**Scientist:** The target is a probable nicotinate-nucleotide adenylyltransferase from a Thermotogota bacterium.

Target sequence: MYGIFGGSFNPPHNAHVVIGTLAVEVLHLEKLYVVPSYAPPHKTTTCLAPFEKRLLWVKKAFSKVKKVEVVDIESTLPTPSYALRTIEWFEKNVGKEICFLVGEDALSYLEKWYRYRELLGKVRSIAVYPRYCNKPFEEHARSVLKDLYSKIVWLDLPIIQLSATRIRERAKKGLPINGMVPESIEESVLTYYKGASVNGGP

Starting nanobody, numbered sequentially: QVQLVESGGGLVRTGGSLRLSCAASGSGVGINLVKWYRQAPGLQREWIATINDDGDVYYASSVEGRFTGSRENEETVYLYLNNLEPEDTAVYYCEVFIASRGRFYWGQGTQVTVSS

Modelled complex:
């Protein structure tokens, strides 16, 4: 069984690294594939760093994590970057024993993902790491997924309240991000988002 | 204690654009997740977009490619409505999760009217 850990990683942060490391252990994964999204469904007015920069950041962030491989396959797939297309690629090219790793906030909109029933049929499980106390999205997920909720596996992992939004806001203000992102990407992340704020001028 | 205010609605012609905002205020308040809905007269409330804590956005097929969600900061999110059609006429609502309160909050709604 192997895992897929998708996201924009805008930027990647230490919660991603901790969750990826612990998920490999708790799920007994042979490998975890970290898959930065190439063309997320919205592109017109975001602070989204270029794909090549996010890919480089993720590679550096996970470079020392055993059993983790960063892959850029979404750059070769049709856009927008739907999770189902990524899963289909892995099913064909790697194997059928797929564990798809998501944060618990994804449970609030998983039923809205492109062809989500087909997606749930292709994975062995959706592994959910907690992000907030008291599982605020569990009731919604049970209600909308019904019998498909049997695909949900909650991970007993620490709650780490970091977010890419907060990190980007700090960087734009020139505030420290030490300990929030891996040291190997810290300067690049700070410089990029600080520069993005300045480039909003005439 | 928490106030949630939607704004940016109005009257616009077919093909026009609007920017909706959803802003939370209160001591130590930040939006962790927002869902945008709309409700046309006589219809059920329709989910149209979700913006998560990391700023990733997911869209209903009915609005994908025309609407864009974004986060300004921890307290404010936007929904850009482009290429508007009369069928987009509705009251637009935001529902937010605020982790520091452990609760969901609804905005009051903002009217969008698209004329021919």
């Amino acid at each position: 069984m192997y895992g897929i850990f998708g996201g924009s990683f805008n930027p990647p942060h230490n919660a991603h690294v901790v969750i990826g490391t612990l998920a490999v252990e708790v799920l007994h994964l042979e490998k975890l594939y970290v898959v930065p999204s190439y063309a997320p469904p919205h592109k017109t007015t975001t602070c989204l760093a270029p794909f090549e920069k996010r890919l480089l950041w993720v590679k550096k962030a996970f470079s020392k994590v055993k059993k983790v491989e960063v892959v850029d396959i979404e750059s070769t797939l049709p856009t927008p970057s739907y999770a189902l297309r990524t899963i289909e690629w892995f099913e064909k090219n790697v194997g059928k024993e797929i564990c798809f790793l998501v944060g618990e906030d994804a449970l609030s909109y998983l039923e809205k993902w492109y062809r989500y029933r087909e997606l749930l049929g292709k994975v062995r499980s959706i592994a959910v790491y907690p992000r907030y106390c008291n599982k605020p999205f569990e009731e919604h997920a049970r209600s909308v997924l019904k019998d498909l909720y049997s695909k949900i596996v909650w991970l007993d992992l620490p709650i780490i309240q970091l977010s890419a939004t907060r990190i980007r806001e700090r960087a734009k203000k020139g505030l420290p991000i030490n300990g929030m992102v891996p040291e190997s990407i810290e300067e690049s992340v700070l410089t990029y988002y600080k520069g993005a704020s300045v480039n909003g001028g005439p | 204690q928490v106030q949630l205010v939607e704004s940016g609605g109005g009257l616009v012609r077919t093909g026009g654009s609007l920017r909706l905002s959803c802003a939370a205020s209160g001591s130590g308040v930040g939006i962790n997740l927002v869902k945008w809905y709309r409700q046309a007269p006589g219809l059920q409330r329709e989910w149209i977009a979700t913006i998560n804590d990391d700023g990733d956005v997911y869209y209903a097929s009915s609005v994908e490619g025309r609407f864009t969600g974004s986060r300004e900061n921890e307290e404010t999110v936007y929904l850009y409505l482009n290429n508007l059609e009369p069928e987009d006429t509705a009251v637009y609502y935001c529902e937010v999760f605020i982790a520091s309160r452990g609760r969901f909050y609804w905005g009051q709604g903002t009217q969008v009217t698209v004329s021919s």

**Colleague:** Every structure and every effect on binding here is a computed prediction, not a measurement.

**Scientist:** What does F97Y/A99V do in the binder's CDR3? F97 rests against the target's Y132, P136 and F137, and A99 against Y132.

**Colleague:** Predicted affinity decreases, so the starting design stays. Y97 loses F137, while V99 adds target Q161. A hydroxyl may suit this hydrophobic patch poorly, though either substitution could be responsible.

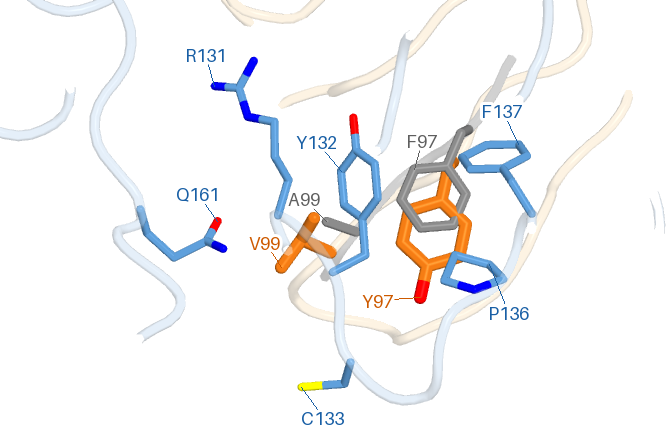
F97Y/A99V near target Y132, P136, F137 and Q161, with old side chains gray, new ones orange and target residues blue. Only one of the repeated predictions is pictured each time, with dashes for its possible hydrogen bonds; only those that persist from model to model count as bonds in the text.

**Scientist:** And D54Q/G55P in CDR2? D54 forms a salt bridge with target R131 and hydrogen-bonds to A164's backbone; G55 grazes T165 and R168.

**Colleague:** The calculation strongly disfavors it. No reliable binding arrangement emerges, so contacts cannot explain why. Losing the charge or stiffening the turn might contribute.

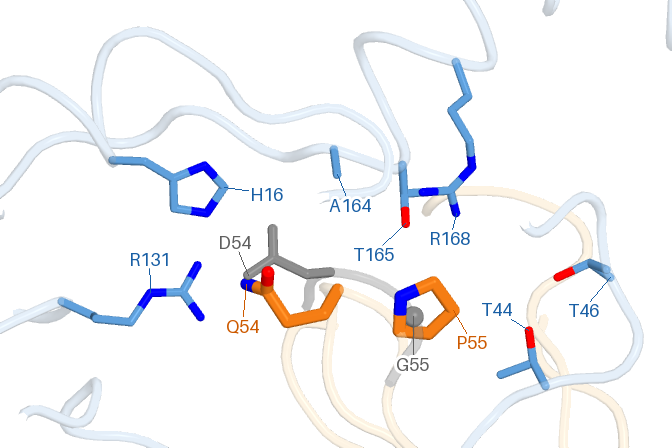
D54Q/G55P near target R131, A164, T165 and R168.

**Scientist:** What about N32D/D54E? It changes the same aspartate, plus CDR1's N32, which touches target Y132.

**Colleague:** Predicted affinity increases, making this the current lead. D32 keeps Y132, E54 hydrogen-bonds to target H13 and H16, and binder D53 takes over the R131 salt bridge. Glutamate's extra length probably brings the histidines within reach, although the substitutions aren't separated.

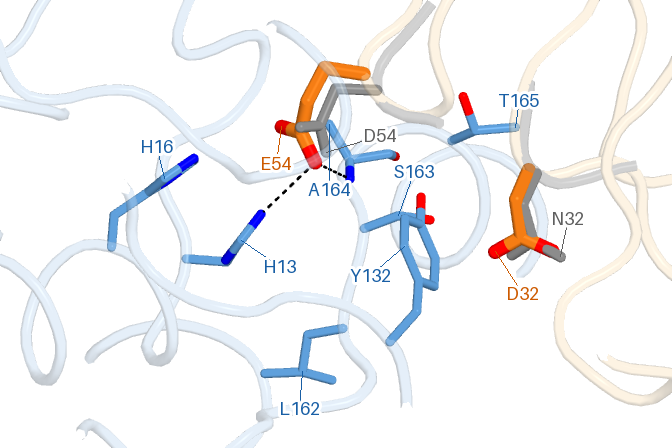
N32D/D54E near target H13, H16, Y132 and A164.

**Scientist:** How does Y58F/Y59F fare in CDR2? Y58 lies against target Y109 and W113, and Y59 against H42.

**Colleague:** Predicted affinity is essentially unchanged, so neither is kept. F58 trades W113 for H42, and F59 retains its backbone hydrogen bond to H42. Both hydroxyls seem dispensable.

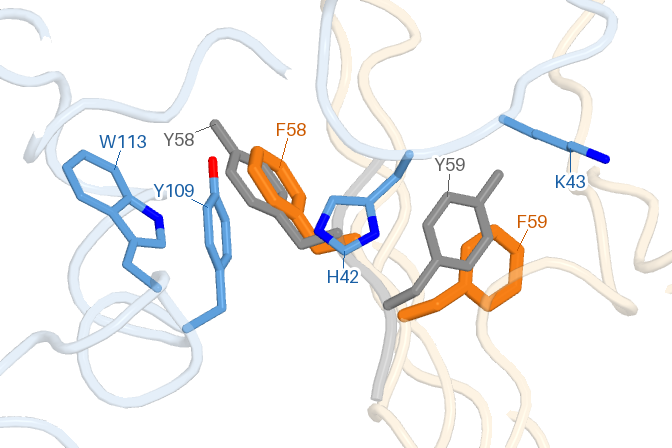
Y58F/Y59F near target H42, Y109 and W113.

**Scientist:** And G30S/G102K, in CDR1 and CDR3? Neither glycine contacts the target consistently.

**Colleague:** This mutant is computed to be favorable and becomes the current lead. S30 only brushes target R166, and K102 only brushes N134, which hardly explains the gain.

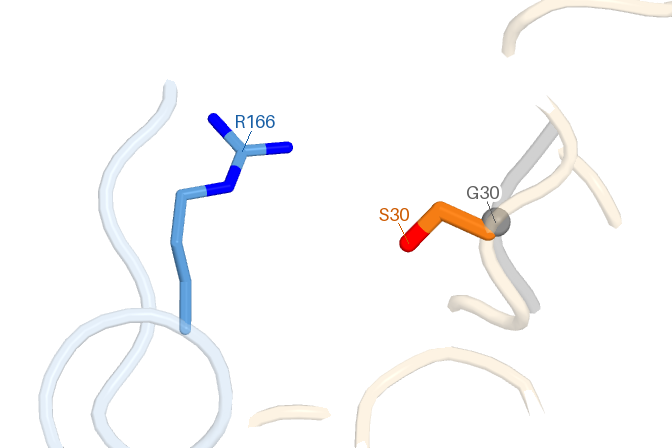
G30S beside target R166.

**Scientist:** What happens with L33F/F104L? CDR1's L33 touches target Y109, and CDR3's F104 touches F137.

**Colleague:** Predicted affinity decreases sharply. F33 meets target S108 and F137 instead, while L104 has no lasting contact. Position 104 may need a ring to reach F137, or the bulkier F33 may crowd the site.

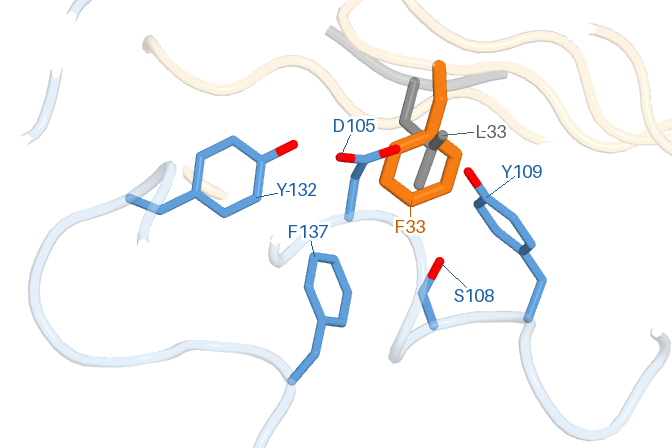
L33F near target S108, Y109 and F137.

**Scientist:** And E54S/Y58W? E54 holds target H13 and H16, while Y58 leans on Y109 and W113.

**Colleague:** It is strongly disfavored by the calculation. The binder shifts, and although W58 adds target H42, S54 keeps only a backbone hydrogen bond to R168. Serine is probably too short for the histidines.

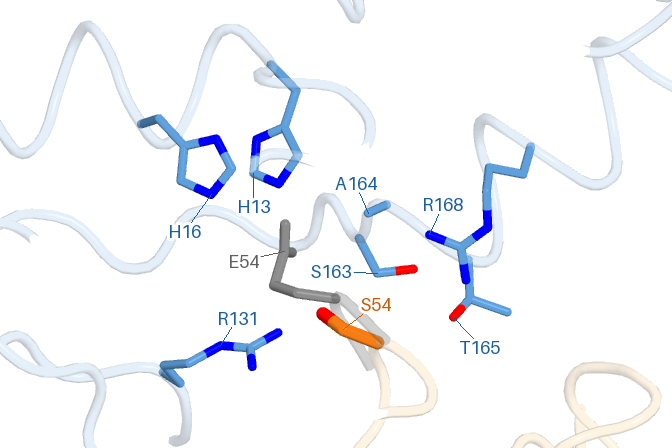
E54S near target H13, H16, A164 and R168.

**Scientist:** What about Y58L/F97L, replacing the rings against target Y109 and W113, and against Y132, P136 and F137?

**Colleague:** It is computed to be about neutral, and the current lead stands. L58 adds target K112; L97 loses P136 but keeps both aromatic partners. Leucine apparently supplies enough hydrophobic surface.

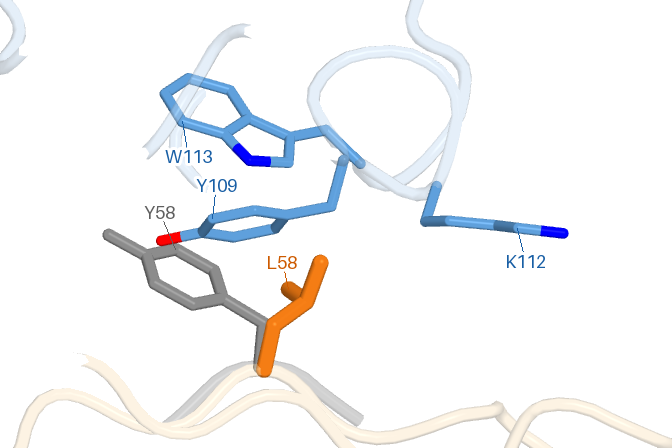
Y58L near target Y109, K112 and W113.

**Scientist:** What does the reversion D32N/E54D do? D32 touches target Y132, and E54 bonds to the histidines.

**Colleague:** Predicted affinity decreases. N32 still touches Y132, but D54 leaves the histidines and reclaims target R131 from binder D53, which also loses its bond to T165's backbone. That suggests length matters at 54.

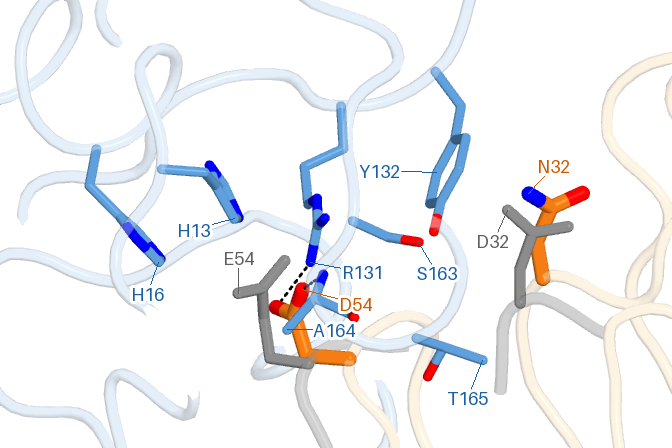
D32N/E54D near target H13, H16, R131 and Y132.

**Scientist:** And N52F/D56P in CDR2? N52 hydrogen-bonds to target D105, and D56 to S8's side chain and backbone.

**Colleague:** That is computed to be very unfavorable. The binder cannot be placed reliably, leaving no contacts to interpret. Neither new side chain can form those hydrogen bonds, which may be why.

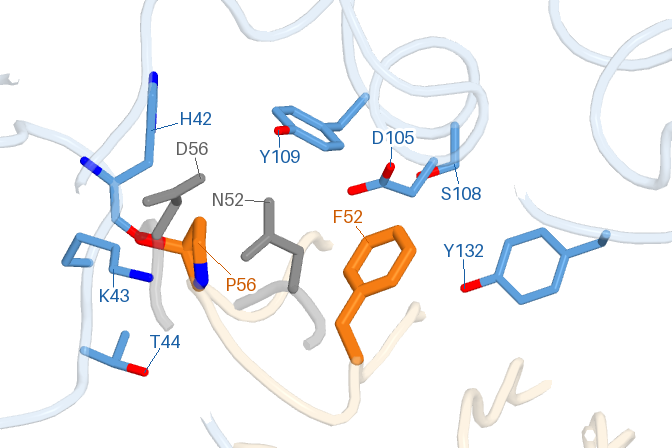
N52F/D56P near target H42, D105 and Y109.

**Scientist:** How about F97V/F104S? Together these phenylalanines cover target Y132, P136 and F137.

**Colleague:** There is a large decrease in predicted affinity. The binder moves, V97 keeps only Y132, and S104 finds no stable partner. Binder S30 and D32 gain polar bonds to target R166, but these apparently cannot replace the hydrophobic cover.

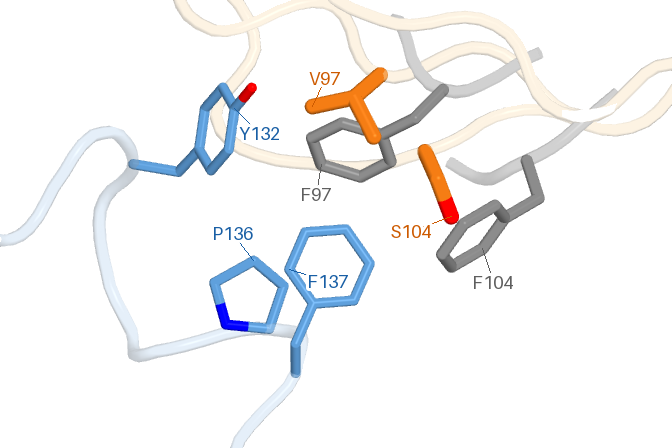
F97V/F104S near target Y132, P136 and F137.

**Scientist:** And E54D/K102G? E54 reaches the target histidines, while K102 skims N134.

**Colleague:** The calculation heavily disfavors it. D54 keeps target A164 and R168 but loses H13, H16 and S163, and G102 makes no consistent contact. The shorter acid probably hurts, though losing the lysine may contribute.

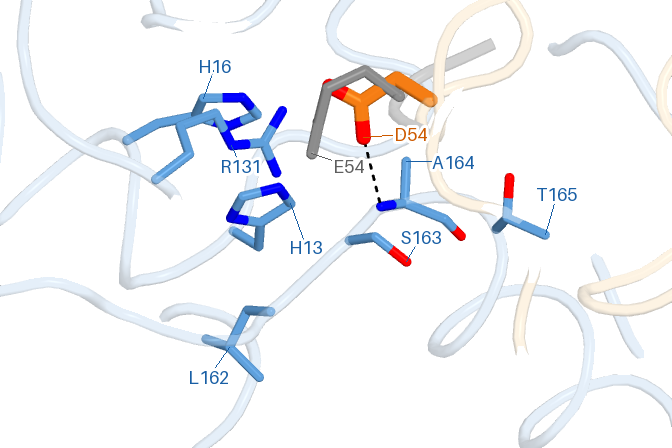
E54D near target H13, H16, S163 and A164.

**Scientist:** What about D56T/F97Y? D56 bonds to target S8, and F97 sits against Y132, P136 and F137.

**Colleague:** Predicted affinity decreases greatly. The binder repositions, with T56 only grazing target H42, K43 and T44, and Y97 retaining just Y132. Losing S8 and adding polarity at the hydrophobic patch could both matter.

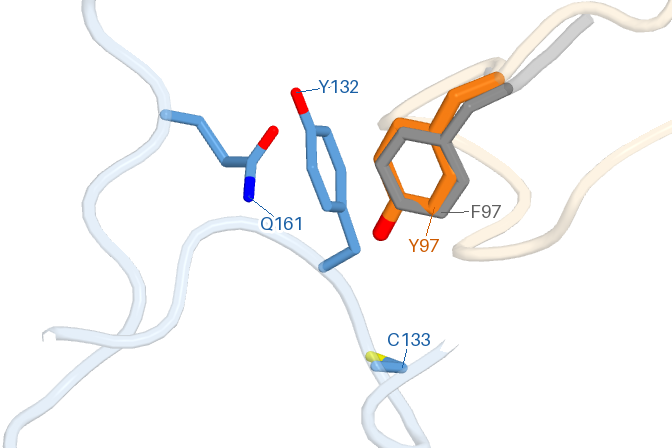
F97Y near target Y132, C133 and Q161, with the old binder overlaid on the new pose.

**Scientist:** And Y58E/F104Y? Y58 contacts target Y109 and W113, and F104 contacts F137.

**Colleague:** This mutant is favored by the calculation and becomes the current lead. Both positions keep their partners, so contacts don't explain the gain. E58 might complement nearby target K112, but no salt bridge is predicted.

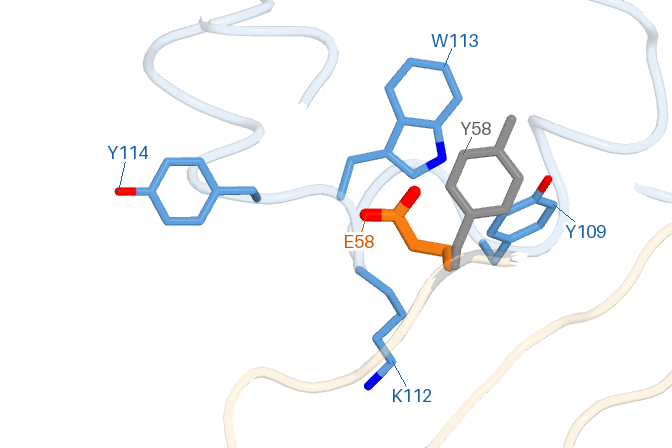
Y58E near target Y109, K112 and W113.

**Scientist:** What does E54Q/D56T do? These acids hydrogen-bond to target H13 and H16, and to S8, respectively.

**Colleague:** It is computed to be highly unfavorable. Q54 keeps its bond to H13 but loses H16, and T56 bonds to S8's side chain but not its backbone. Since glutamine matches glutamate's length, a carboxylate probably matters at one or both positions.

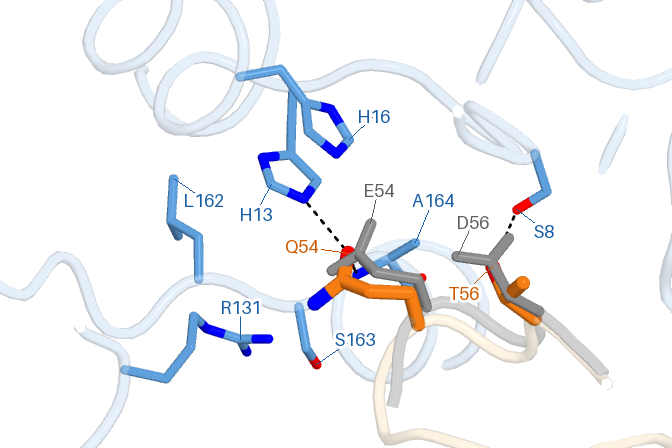
E54Q/D56T near target S8, H13 and H16.

**Scientist:** Which design is best overall?

**Colleague:** The one carrying G30S/N32D/D54E/Y58E/G102K/F104Y. Its interface is confidently modelled, and its predicted affinity is far above the starting design's.

Final sequence: QVQLVESGGGLVRTGGSLRLSCAASGSGVSIDLVKWYRQAPGLQREWIATINDEGDVEYASSVEGRFTGSRENEETVYLYLNNLEPEDTAVYYCEVFIASRKRYYWGQGTQVTVSS

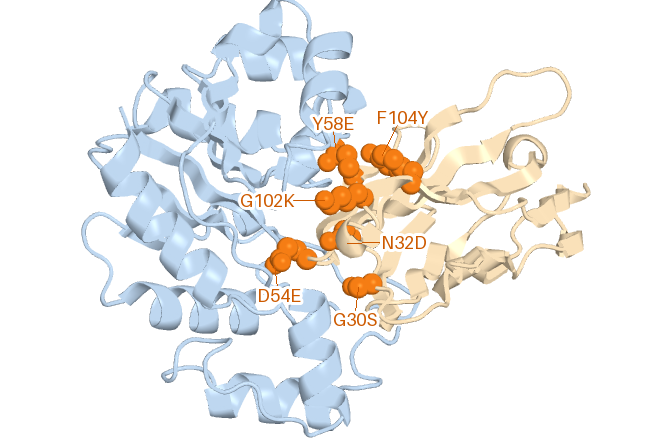
The final complex, with the target pale blue, the binder pale orange and substituted side chains as orange spheres.

**Scientist:** So what does this target want from a binder?

**Colleague:** The predictions favor a polar, acidic CDR2: E54 reaching target H13 and H16, D53 pairing with R131, D56 bonding to S8, and N52 to D105. In CDR3 they favor hydrophobic cover around target Y132 and F137, with phenylalanine or leucine at 97 and an aromatic ring at 104. Binder position 58 is tolerant, accepting tyrosine, phenylalanine, leucine or glutamate against target Y109.

The substitutions came in pairs, so individual roles are inferred. Still, the predictions disfavor mutants that shorten or neutralize E54, replace D56, put proline in the CDR2 turn, place tyrosine or valine at 97, or remove the ring at 104.